User: The target is a Sel1 repeat family protein from Flavobacterium pectinovorum.

Target sequence: MNTYKETRGILLMLYSEVELSEEKKLTFYNEYIYKIRKLAYSGNTDAQYDLAQHYEDIGFLGDPNPCFNNSKRFYWYLKAAKNNNGAAYNNLADLTERGDGCEMDLNKALDYYKKSMELGDALGKKNYKKMLRDLNKGGIYNAL

Starting minibinder: MKTEEEIEKMLESARRAYKFLMKEYKKAKKRGFSNRVEEAARLLGDAIELIEDLEAQLEEVRRQ

Advisor: Every structure and change in binding described here is a prediction, not a measurement.

User: What does L43W do in the binder's second helix?

Advisor: The mutant ranks lower, so the starting sequence remains the working design. Leu43 rests against target Leu11 and Tyr15, whereas with tryptophan the binder has no reliable placement. The double ring is probably too bulky for this hydrophobic patch.

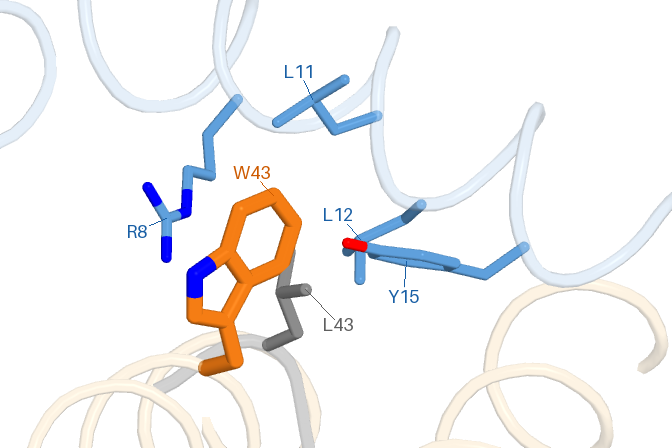
L43W beside target Leu11 and Tyr15, with the old side chain gray, the new one orange and target residues blue. Here and below, any dashes link polar atoms that lie close in one sampled model; a bond that most other predictions lack is treated as absent in the text.

User: And S34E, in the same helix?

Advisor: Predicted binding is improved, and this becomes the working design. Ser34 has no steady partner, but the longer, negatively charged glutamate reaches target Leu123 and forms a salt bridge with target Lys126. That seems to outweigh binder Arg16 losing touch with target Val18.

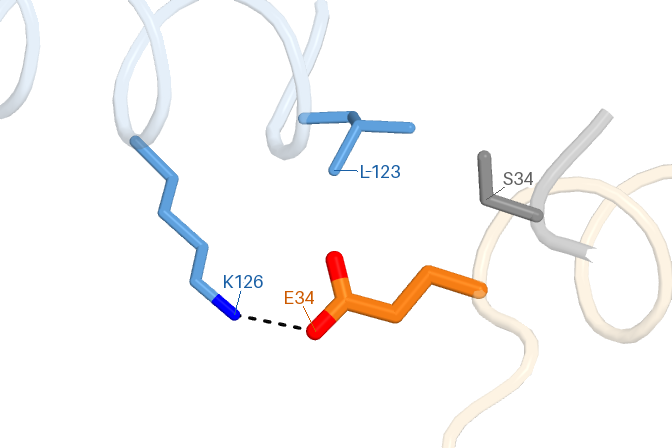
S34E with target Leu123 and Lys126.

User: What about F20H, L43I and E49R together?

Advisor: This mutant ranks far lower and is dropped. In the working design, Phe20 and Leu43 both touch target Tyr15, and Glu49 pairs with target Lys5. No dependable pose remains, perhaps because the hydrophobic fit changes or arginine repels that lysine.

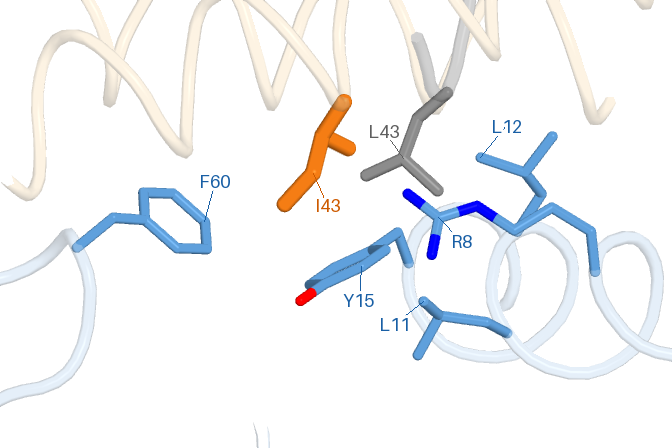
L43I with target Leu11, Tyr15 and Phe60.

User: How do E34D, A40E and E49R fare?

Advisor: The predicted effect is strongly negative, and the mutant cannot be placed with confidence. Asp34 may fall short of target Lys126, Glu40 puts charge where alanine meets target Phe60, and Arg49 reverses the charge facing target Lys5. Any of these could be responsible.

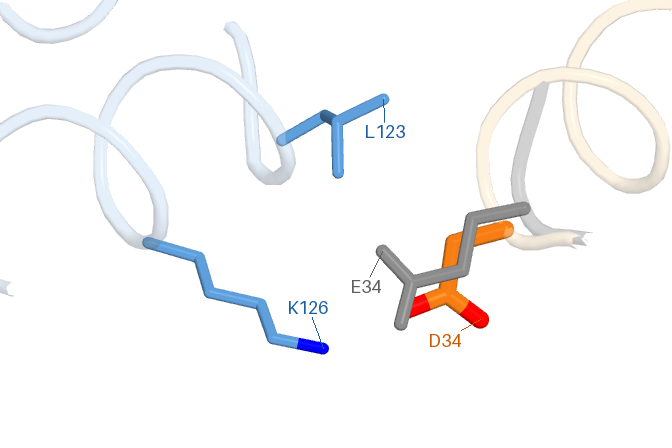
E34D laid onto the earlier design's pose, with target Lys126 and Leu123.

User: What happens with E39Y, A40Y and D53E?

Advisor: The mutant is predicted to bind more tightly, and all three second-helix replacements are kept. Position 39 trades a salt bridge with target Arg8 for contact with target Leu11 and Tyr15, hydrogen bonding to the latter. A ring bearing a hydroxyl plausibly suits that surface. Tyr40 loses alanine's contact with target Phe60, and Glu53 only grazes target Lys5. Binder Asn35 and Arg36 also gain contacts, so the credit cannot be assigned.

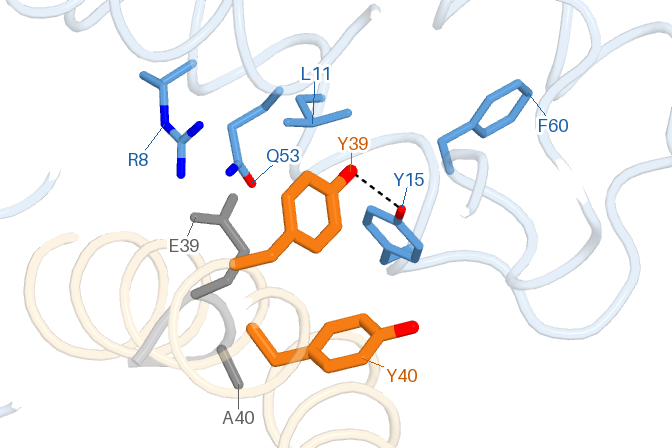
E39Y and A40Y with target Arg8, Leu11, Tyr15 and Phe60.

User: And S13T, F33K and R36E?

Advisor: Predicted binding is reduced, so none is kept. In the first helix, Thr13 touches target Met13 but loses serine's hydrogen bond to target Ser16. Glu36 gives up arginine's hold on target Ile58 and the Gly59 backbone. Either loss could matter, while loop position 33 has no steady partner before or after.

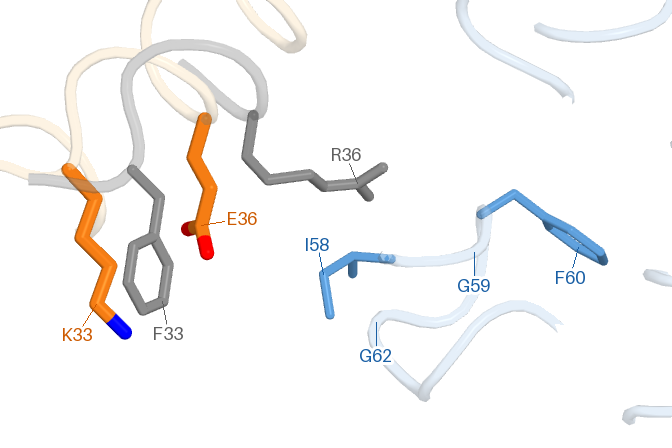
R36E and F33K with target Ile58, Gly59 and Phe60.

User: What do E34D, L43M and A47E do?

Advisor: By the model, this mutant is far less likely to bind, and its pose is uncertain. Glu47 brings charge to where alanine meets target Leu12, which seems unfavorable. Methionine may also fit target Leu11 and Tyr15 less well, and Asp34 may miss glutamate's hydrogen bond to target Asn127.

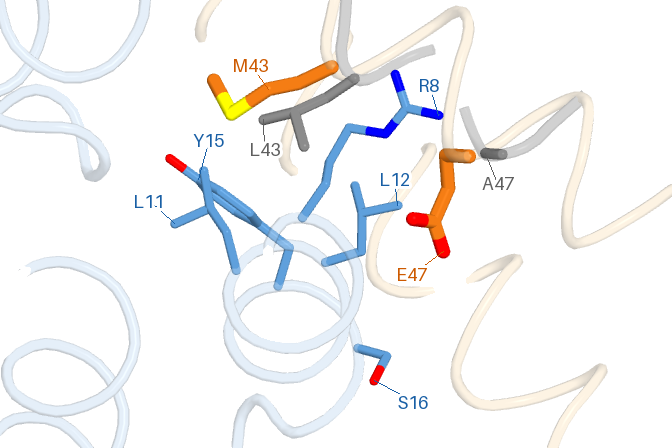
L43M and A47E with target Leu11, Leu12 and Tyr15.

User: How about S13W, N35L and E38H?

Advisor: The mutant ranks lower than the working design. Leucine's side chain cannot make Asn35's hydrogen bonds to target Gln53, Glu56 and Tyr77, and Trp13 exchanges the bond to target Ser16 for contact with target Met13. His38 keeps a hydrogen bond to target Tyr49 and removes a negative charge near target Asp121, apparently without making up the difference.

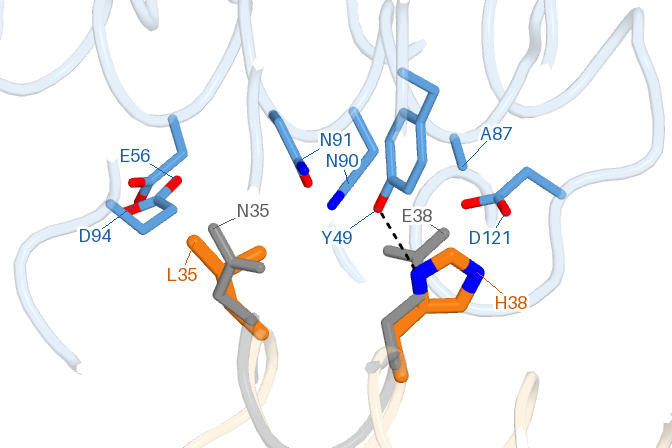
E38H and N35L with target Tyr49, Glu56 and Asp121.

User: What comes of F20N, E38S and D46H?

Advisor: The predicted effect is positive, making this the working design. Asn20 hydrogen bonds to the backbone of target Tyr15, a residue that phenylalanine simply leans against. Ser38 probably relieves repulsion from target Asp121. His46 swaps a salt bridge with target Arg8 for hydrogen bonds to target Tyr4 and Arg8. Their separate contributions are unknown.

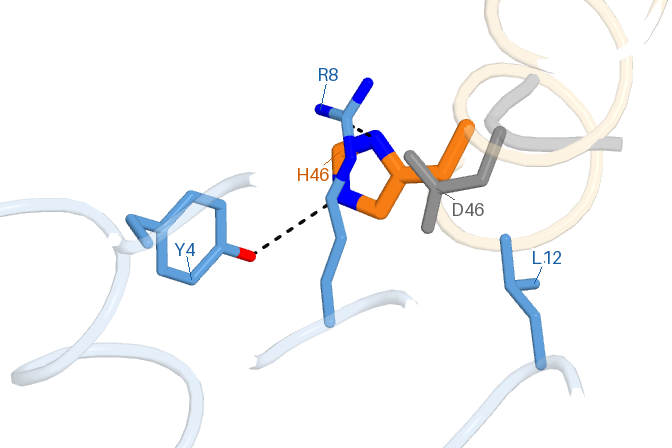
D46H with target Tyr4, Arg8 and Leu12.

User: And K9A, F33K and L44I?

Advisor: This mutant ranks higher, and all three replacements carry forward. Positions 9 and 44 have no steady target contact either way, and Lys33 only brushes target Ile58, so their own contacts explain little. A new salt bridge between binder Arg31 and target Asp63 may contribute.

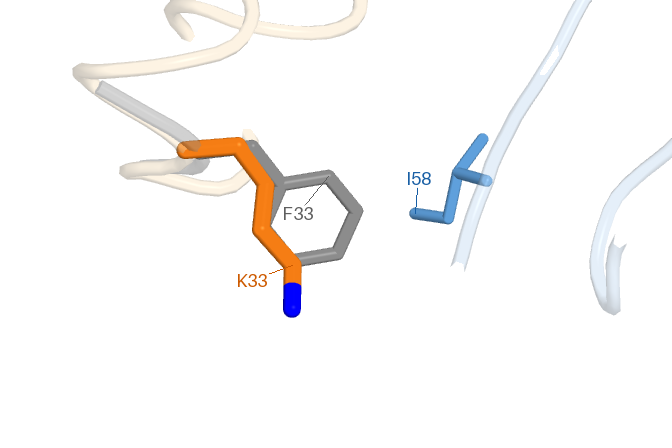
F33K with target Ile58.

User: What does R31S do alone, in the first helix?

Advisor: Predicted binding is greatly reduced, so Arg31 stays. Short, neutral serine loses the salt bridge to target Asp63. Binder Arg36 also loses its bond to the target Ile58 backbone, and binder Tyr39 leaves target Tyr49, suggesting that Arg31 steadies the wider interface.

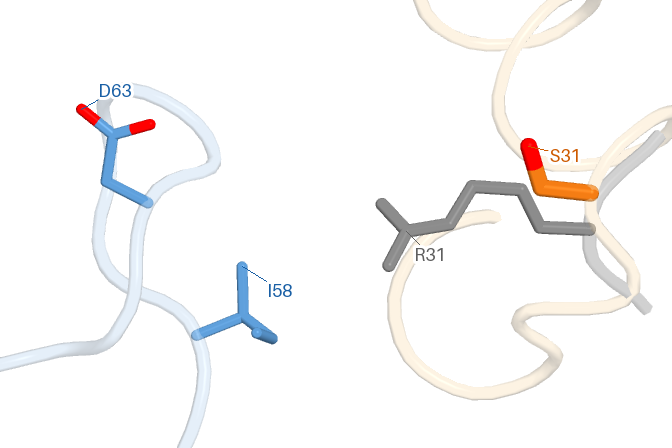
R31S with target Ile58 and Asp63.

User: What about N20Q, L21S and E49S?

Advisor: The mutant is predicted to bind much more weakly, with no trustworthy pose. Glutamine may be too long for Asn20's bond to target Tyr15, Ser21 offers that tyrosine less surface than leucine, and Ser49 cannot keep glutamate's salt bridge, now with target Arg8.

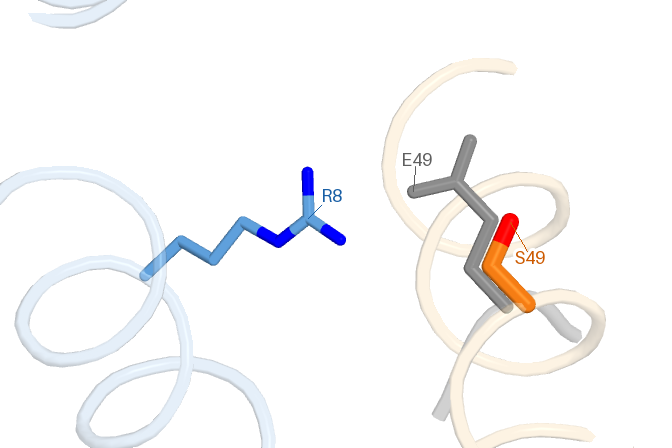
E49S laid onto the earlier design's pose, with target Arg8.

User: How do R36E, H46M and E53K compare?

Advisor: They rank far below the working design, and no clear binding arrangement emerges. Arg36 normally holds target Ile58, His46 lies against target Arg8 and Leu12, and Glu53 pairs with target Lys5. The charge reversals are plausible causes, though methionine may contribute.

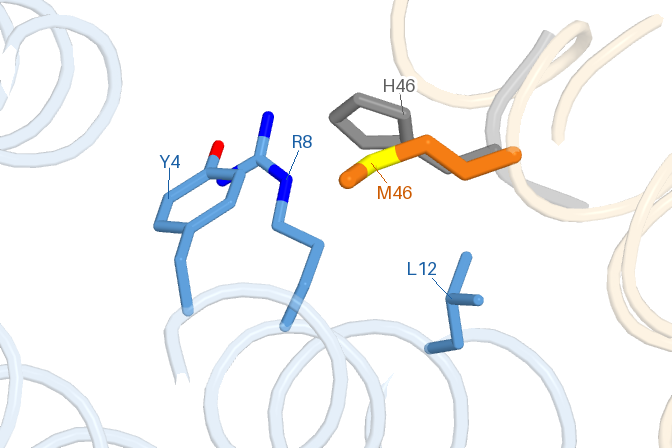
H46M with target Tyr4, Arg8 and Leu12.

User: And R31E, R36E and H46E?

Advisor: Predicted binding is sharply reduced. Glu46 gains a salt bridge with target Arg8, but positions 31 and 36 let go of target Asp63 and Ile58, and the binder shifts. That acidic target loop probably repels the glutamates replacing the arginines.

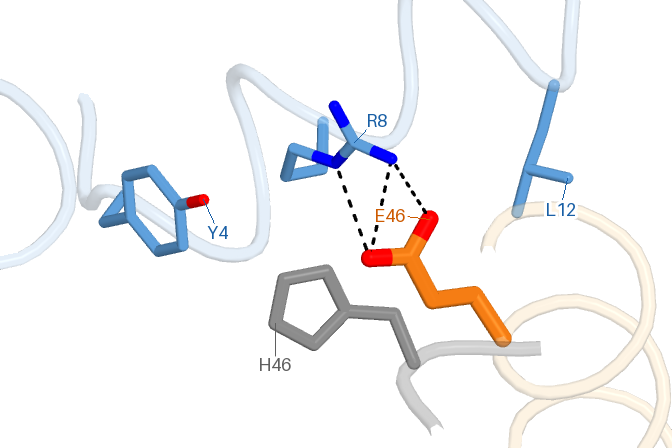
H46E with target Tyr4, Arg8 and Leu12.

User: What happens with Y40F, H46E and A47L?

Advisor: The predicted effect is large and negative. Either ring at position 40 only skims target Tyr15, and Leu47 loses alanine's faint contact with target Leu12. Glu46 pairs with target Arg8 but lacks histidine's snug fit against target Arg8 and Leu12. That loss may matter, as may binder Asn35's lost hydrogen bonds to target Asn90 and Asp94.

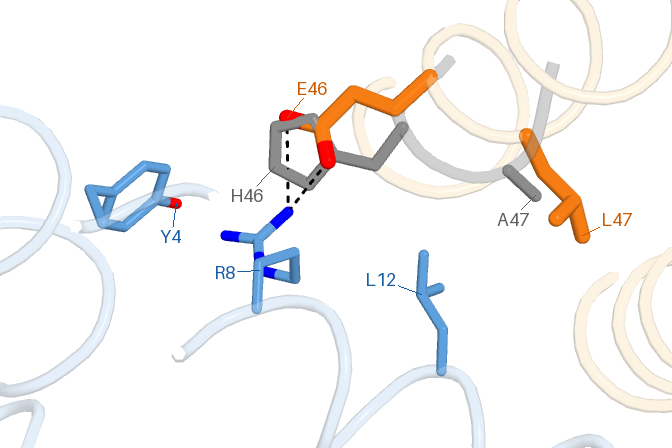
H46E and A47L with target Tyr4, Arg8 and Leu12.

User: What about R16L, R36K and E49P?

Advisor: The model makes this mutant much less likely to bind. Lys36 preserves the bond to the target Ile58 backbone, but Leu16 loses a salt bridge to target Glu17, and Pro49 loses one to target Arg8. Proline may also distort the second helix, and the salt bridges of binder Arg31 and Glu34 disappear too.

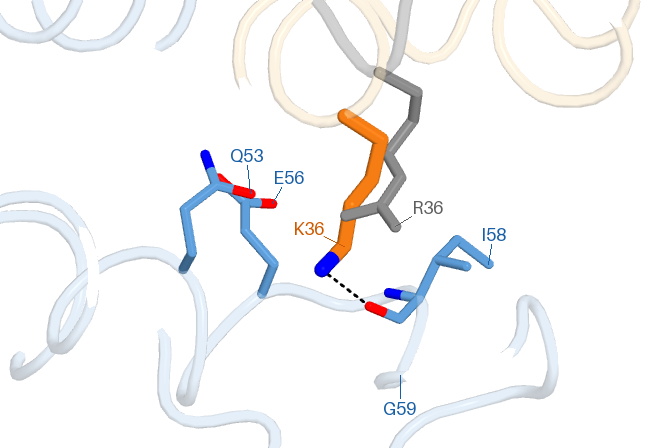
R36K with target Glu56 and Ile58.

User: Which design ranks highest overall?

Advisor: The working design carrying K9A, F20N, F33K, S34E, E38S, E39Y, A40Y, L44I, D46H and D53E, which ranks far higher than the start.

Its sequence: MKTEEEIEAMLESARRAYKNLMKEYKKAKKRGKENRVSYYARLIGHAIELIEELEAQLEEVRRQ

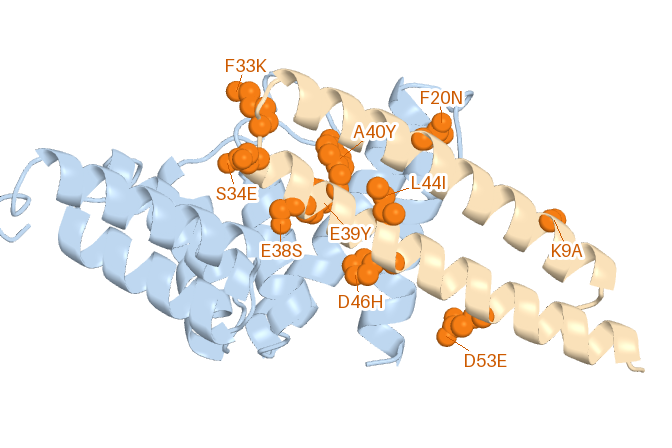
The final complex, with the target pale blue, the binder pale orange and side chains that differ from the start as orange spheres.

User: What does this target want from a binder?

Advisor: The predictions favor a modest hydrophobic patch with complementary charges around it. Single replacements give the clearest evidence: arginine at binder position 31 for target Asp63, glutamate at 34 for target Lys126, and leucine at 43 for target Leu11 and Tyr15.

Combined replacements give less certain support to hydrogen bonding side chains at binder positions 13, 20 and 35, leucine at 21, a small neutral residue at 38 and histidine at 46. They also favor Tyr39, which ends up against target Tyr49 and Gln53. Binder Arg16 and Arg36 suit target Glu17 and the Ile58 loop, while binder Glu49 and Glu53 match target Arg8 and Lys5. Binder Arg42 pairs with target Asp46 and Asp50 but is never varied.

The predictions argue against extra bulk at binder position 43 and losing the positive charge at 31. More tentatively, they disfavor acids at 36, 46 or 47, positive charge at 49 or 53, and proline within the second helix.